A minibinder against the MD-2-related lipid-recognition domain-containing protein of Rotaria socialis

A tyrosine on a loop marked this binding site, a patch otherwise made largely of prolines, aliphatic side chains and strand tyrosines. The target was an MD-2-related lipid-recognition domain-containing protein from Rotaria socialis, and the binder was a helical minibinder of 93 residues. All structures and binding effects described here were computed, and none was measured in a laboratory.

Target sequence: MIFISLDDFFTPTDQLSIEKVEANIWPPKRNELLTVSVSGVAKETFMRGNYSKTIVYRKYSLPSILGPLSDLGIDLPTSPGSLRMIIFNATIPEVAPAGQYDIYVKANEQDYAEILCVAISWEF

Starting binder: SEKEDAKDILILYIAFQKEYVEKAKKGELSEQDKKNIKKRADNLLEIVDELNVSKELKDAFYKVIDELKEFAKNPSDESFKKLEETKKLLEKE

At the start, binder helix 1 lay across target Y57, Y60, L62 and P93 and their neighbours, while helix 2 met target P63, I65 and L66. Each candidate was made from the template, meaning the best design up to that point.

The first candidate combined R40→S in helix 2 with L51→A in a loop. Binder R40 had rested on target P63, and L51 had only grazed target Y60. For predicted binding to the target, the pair was beneficial, and it entered the template. S40 still met target P63, A51 made no lasting contact, and binder L12 picked up target A96. A small residue may have fitted better against the proline, although neither replacement was tested alone.

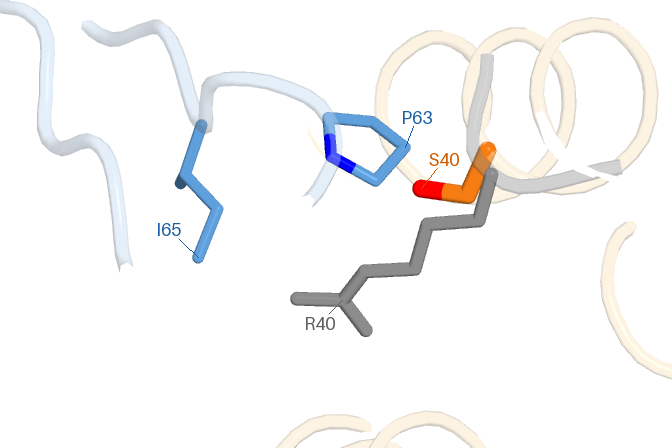
R40→S beside target P63 and I65, with the old side chain in gray, the new one in orange and target residues in blue. Throughout, dashed lines are the polar contacts of just the one model drawn; some don't hold up in repeat predictions, and the text doesn't count them.

The next candidate carried D5→E and D8→N in helix 1 and N36→F in helix 2. Binder D5 had formed a salt bridge with target R58 and a hydrogen bond with Y60. D8 had touched target P97, and N36 had touched target I65 while hydrogen bonding to the backbone of L66. In this variant, predicted recognition of the target was poorer than in the template. No reliable bound arrangement emerged, so contacts could not identify the cause.

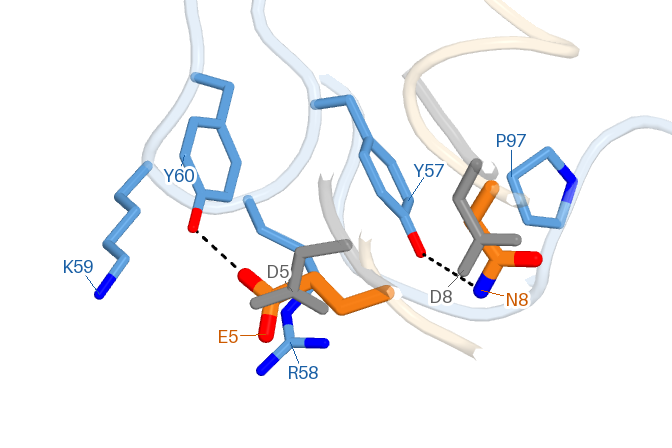
D5→E and D8→N with target Y57, R58, K59, Y60 and P97.

L12→F changed a helix 1 leucine that had lain among target Y57, L62, A96, P97 and Y101. Computed affinity showed a large improvement over the template, and the replacement was carried forward. The binder shifted, with F12 giving up target A96 but adding I55, V56 and Y60. Binder Y13 gained a hydrogen bond to the backbone of target S61, and F16 reached target L62, though D5 let go of target Y60 and K23 lost a salt bridge with target D71. The broad ring probably covered this hydrophobic, tyrosine-lined surface more fully than leucine could.

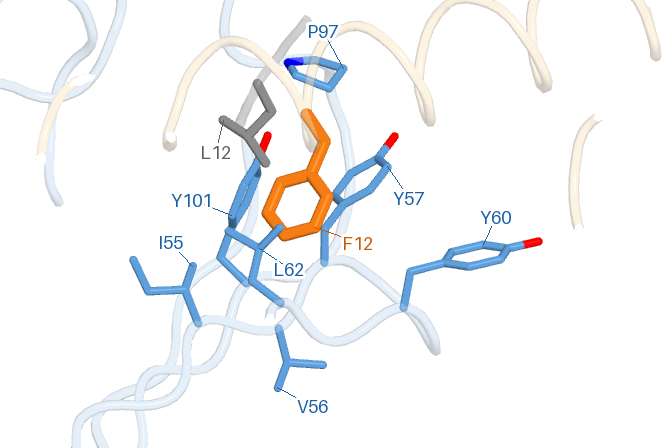
L12→F among target I55, V56, Y57, Y60, L62, P97 and Y101.

I9→L altered the helix 1 residue that had leaned on target Y60. For modelled binding, the replacement was very harmful, and it was dropped. L9 touched both Y57 and Y60 of the target, while binder F12 lost target P97. Moving the branch point of the side chain may have disturbed the packing of F12, one helical turn away.

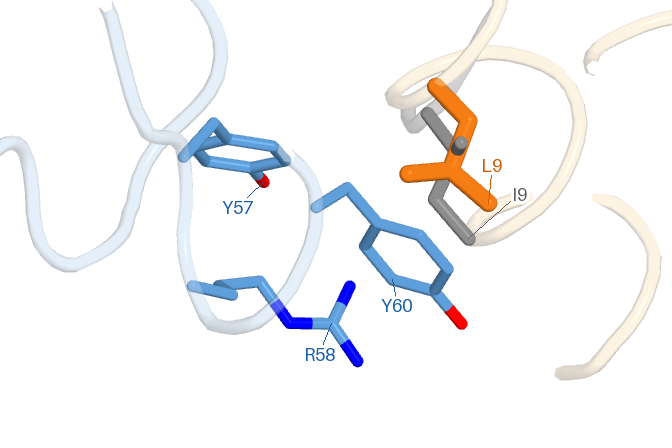
I9→L near target Y57, R58 and Y60.

F16→Y added a hydroxyl to a helix 1 ring that had contacted target I55, L62, P93 and Y101. In this variant, predicted recognition was much poorer than in the template. Y16 kept target I55 and L62 but exchanged P93 and Y101 for I65, and binder F12 lost target Y60 and P97. The polar hydroxyl was probably hard to accommodate in this nonpolar spot and displaced the ring.

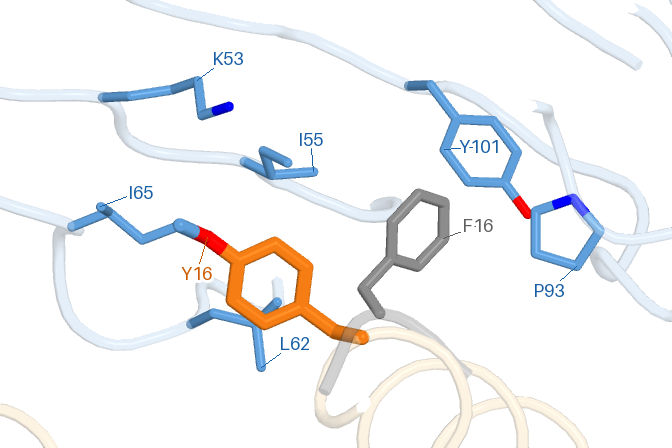
F16→Y with target K53, I55, L62, I65, P93 and Y101.

Another candidate joined D8→N, N36→H and, in helix 4, K87→R. Binder D8 had touched target P97, N36 had by now settled on target P63 with a hydrogen bond to the backbone of S64, and K87 had just brushed target V95. Expected affinity improved over the template, and all three were kept. N8 added target Y57, while H36 lay against target P63 and I65 and hydrogen bonded to the P63 backbone. R87 remained peripheral. A neutral amide may have suited the nonpolar surroundings, and histidine offered both a flat face and a hydrogen bond donor, but the credit could not be divided.

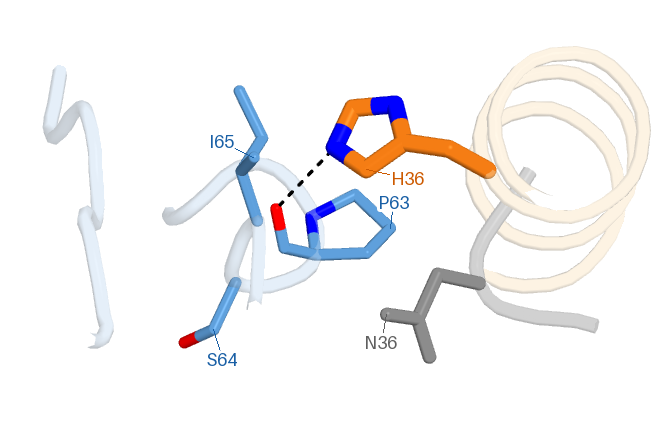
N36→H beside target P63, S64 and I65.

S40→L enlarged the helix 2 serine that had sat against target P63. For predicted binding, this was strongly harmful, and serine stayed. L40 reached target L62 and P63, but binder Y13 lost target L62, and the hydrogen bonds from binder Y13 and H36 to the target backbone both disappeared. The added bulk seemed to have pushed its neighbours out of place.

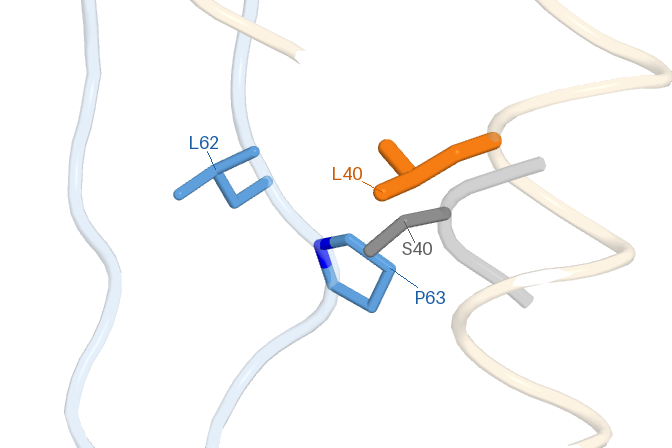
S40→L next to target L62 and P63.

I9→L was then paired with F12→A. Binder I9 had touched target Y60, and F12 had spanned target I55, V56, Y57, L62 and Y101. Modelled recognition in this variant was poorer than in the template. L9 stayed on target Y60, but A12 reached only target Y57 and P97, and binder H36 came off target P63. Removing the ring likely left a gap that new contacts, including a salt bridge from binder E19 to target K53, did not offset. I9→L may also have contributed.

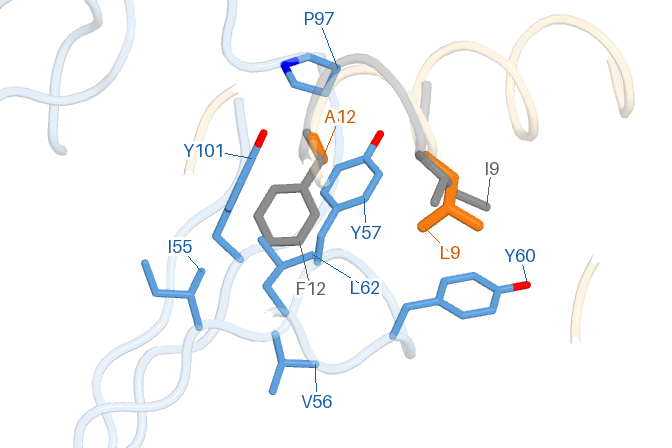
F12→A and I9→L with target I55, V56, Y57, Y60, L62, P97 and Y101.

F12→A was also combined with Y13→D. Binder F12 had covered the patch around target Y57 and Y101, while Y13 had touched target L62 and hydrogen bonded to the backbone of S61. Computed affinity declined steeply from the template. A12 again met only target Y57 and P97, and D13 kept target L62 without the hydrogen bond. Binder Y20 took over target P63 and I65 from H36. Losing two adjacent rings and placing a charge beside a leucine plausibly weakened the centre of the interface.

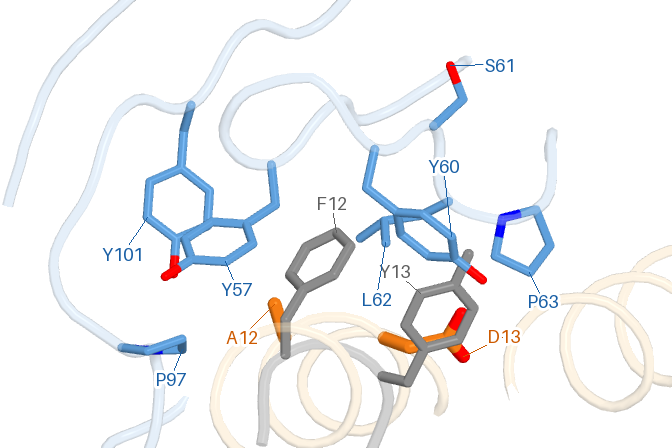
F12→A and Y13→D with target Y57, Y60, S61, L62, P63, P97 and Y101.

K39→Y and I47→A changed two helix 2 residues that had rested on target P63 and Y60, respectively. For predicted binding, the pair was very harmful and was discarded. The binder could not be placed with confidence, so crowding at the proline and lost support for the target tyrosine remained only guesses.

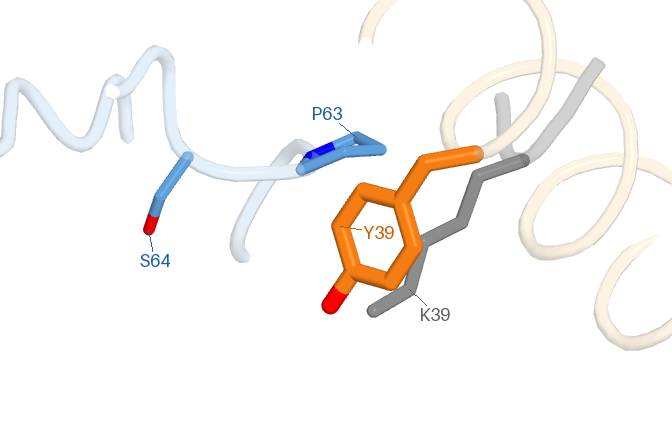
K39→Y near target P63 and S64.

F16→R replaced the ring that had nestled among target I55, L62, P93 and Y101. In this variant, expected recognition was far poorer than in the template. There was no dependable complex to inspect, but burying a positive charge among those side chains was probably costly.

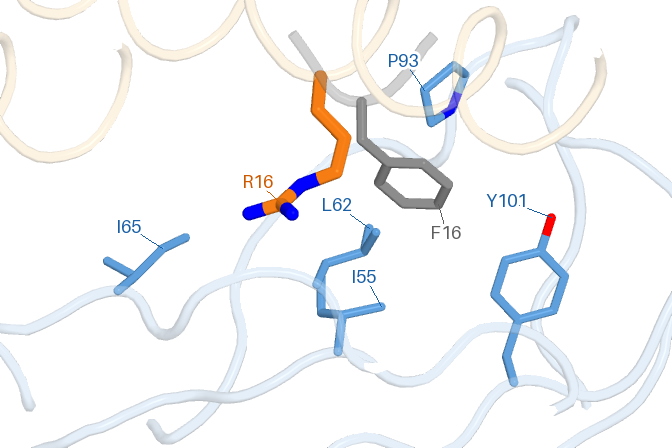
F16→R with target I55, L62, I65, P93 and Y101.

A15→Q, F16→Y and I47→L came together. Binder A15 had touched target P93, F16 had contacted target I55, L62, P93 and Y101, and I47 had met target Y60. Predicted affinity fell far below that of the template, and the binding mode was uncertain. Given its earlier result, F16→Y could have been enough to explain this, leaving the effects of the other two unknown.

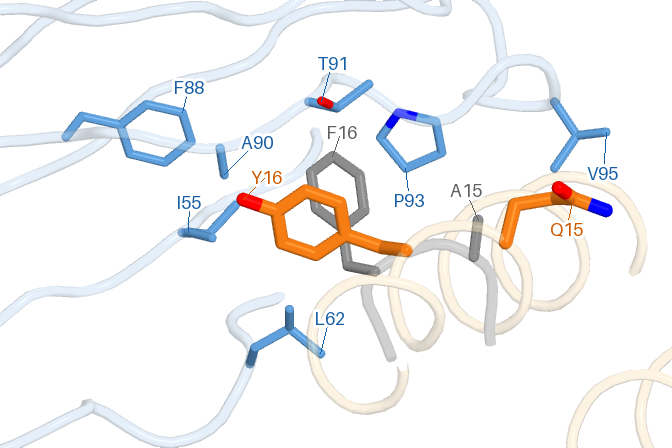
F16→Y and A15→Q, laid onto the earlier design's pose, with target I55, L62, A90, P93 and V95.

Y13→I was combined with S40→K. Binder Y13 had engaged target L62 and the backbone of S61, and S40 had lain against target P63. For computed binding, the combination was severely harmful, and the template stood. No trustworthy placement resulted. Isoleucine had no side-chain hydroxyl to offer, and lysine may have crowded position 40 as leucine seemed to, but the two effects were not separated.

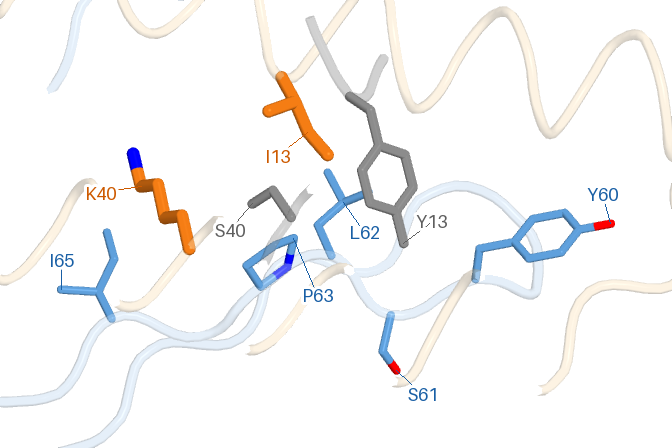
Y13→I and S40→K with target Y60, S61, L62, P63 and I65.

F16→E put an acidic side chain where the ring had met target I55, L62, P93 and Y101. Predicted recognition in this variant was much poorer than in the template. E16 merely skimmed target P93, binder F12 lost target V56, and H36 no longer lay against target P63. Since both charges and a hydroxyl had fared badly, the position appeared to need a nonpolar side chain.

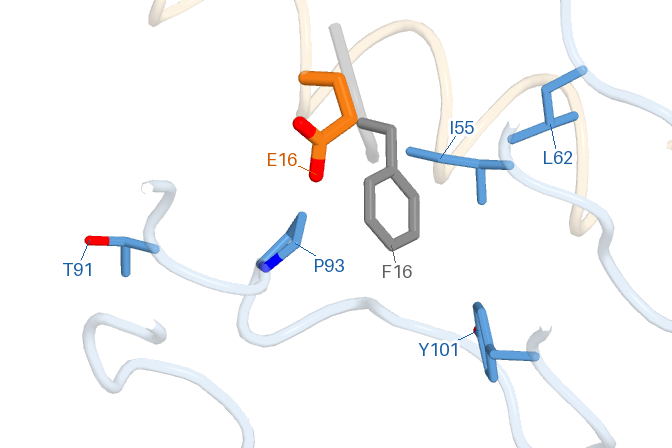
F16→E with target I55, L62, T91, P93 and Y101.

F12→L restored the starting residue in place of the ring that had touched target I55, V56, Y57, L62 and Y101. Modelled affinity showed a large decline from the template. The binder shifted, and L12 contacted only target Y57, P97 and Y101. Binder Y13 lost its hydrogen bond to target S61, and F16 lost target L62. Both contacts had arrived with F12, suggesting that the ring also helped seat its neighbours.

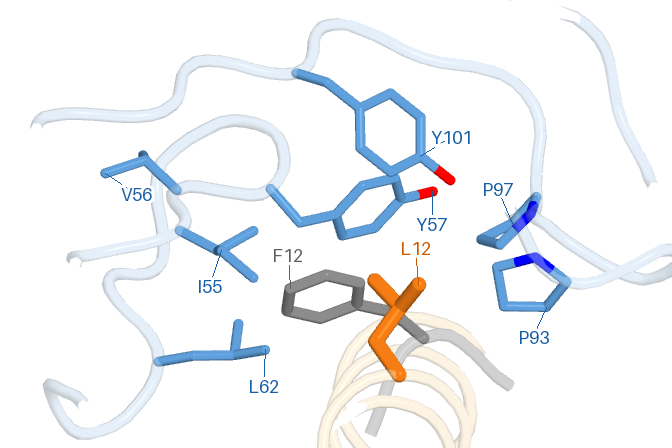
F12→L among target I55, V56, Y57, L62, P93, P97 and Y101.

I9→L was tried alone on the updated template, where I9 still rested on target Y60. For predicted binding, it was again very harmful. L9 touched target Y60 and L62, but binder F12 lost target V56 and Y57, and I11 lost target P97. Leucine once more seemed to unsettle the packing nearby. The contacts did not explain why the decline had been milder when F12→A accompanied it.

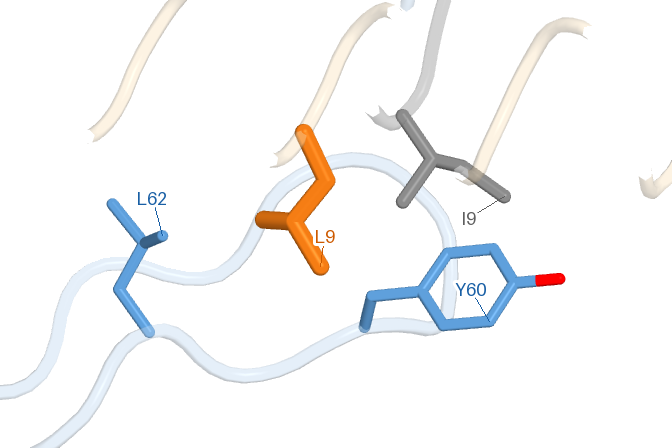
I9→L beside target Y60 and L62.

The best design overall was the sixth candidate, which carried D8→N, L12→F, N36→H, R40→S, L51→A and K87→R. It was predicted to bind far better than the starting design, and its interface was modelled with confidence.

Final binder: SEKEDAKNILIFYIAFQKEYVEKAKKGELSEQDKKHIKKSADNLLEIVDEANVSKELKDAFYKVIDELKEFAKNPSDESFKKLEETRKLLEKE

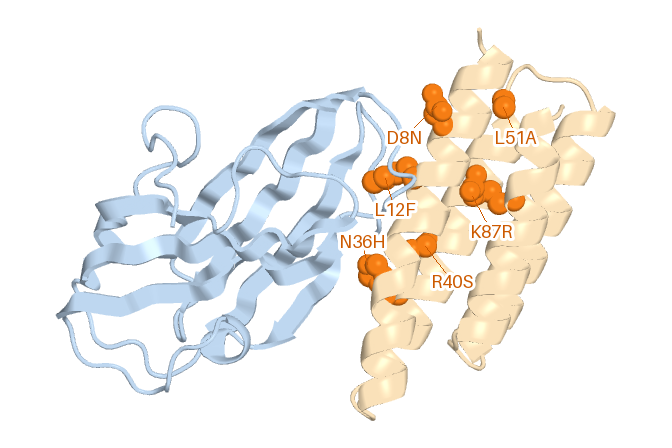
The whole final complex, with the target in pale blue, the binder in pale orange and the side chains that differ from the start as orange spheres.

Against this target, the predictions favored an aromatic core on binder helix 1. Phenylalanine at 12 covered target I55, V56, Y57, L62 and Y101, and phenylalanine at 16 extended the packing to target P93. Isoleucine at 9, against target Y60, was preferred to leucine. On helix 2, a small serine at 40 suited target P63. Each of these preferences was supported by a single replacement.

Tyrosine at 13 and histidine at 36, both hydrogen bonded to the backbone of the target loop, and a neutral asparagine at 8 were favored only on the evidence of combined replacements. The same caution applied to keeping binder D5 paired with target R58, A15 on target P93, K39 on target P63 and I47 on target Y60. The predictions disfavored a smaller aliphatic residue at binder position 12, a hydroxyl or either charge at 16, leucine at 9 and bulk at 40, even where the new side chain touched more of the target.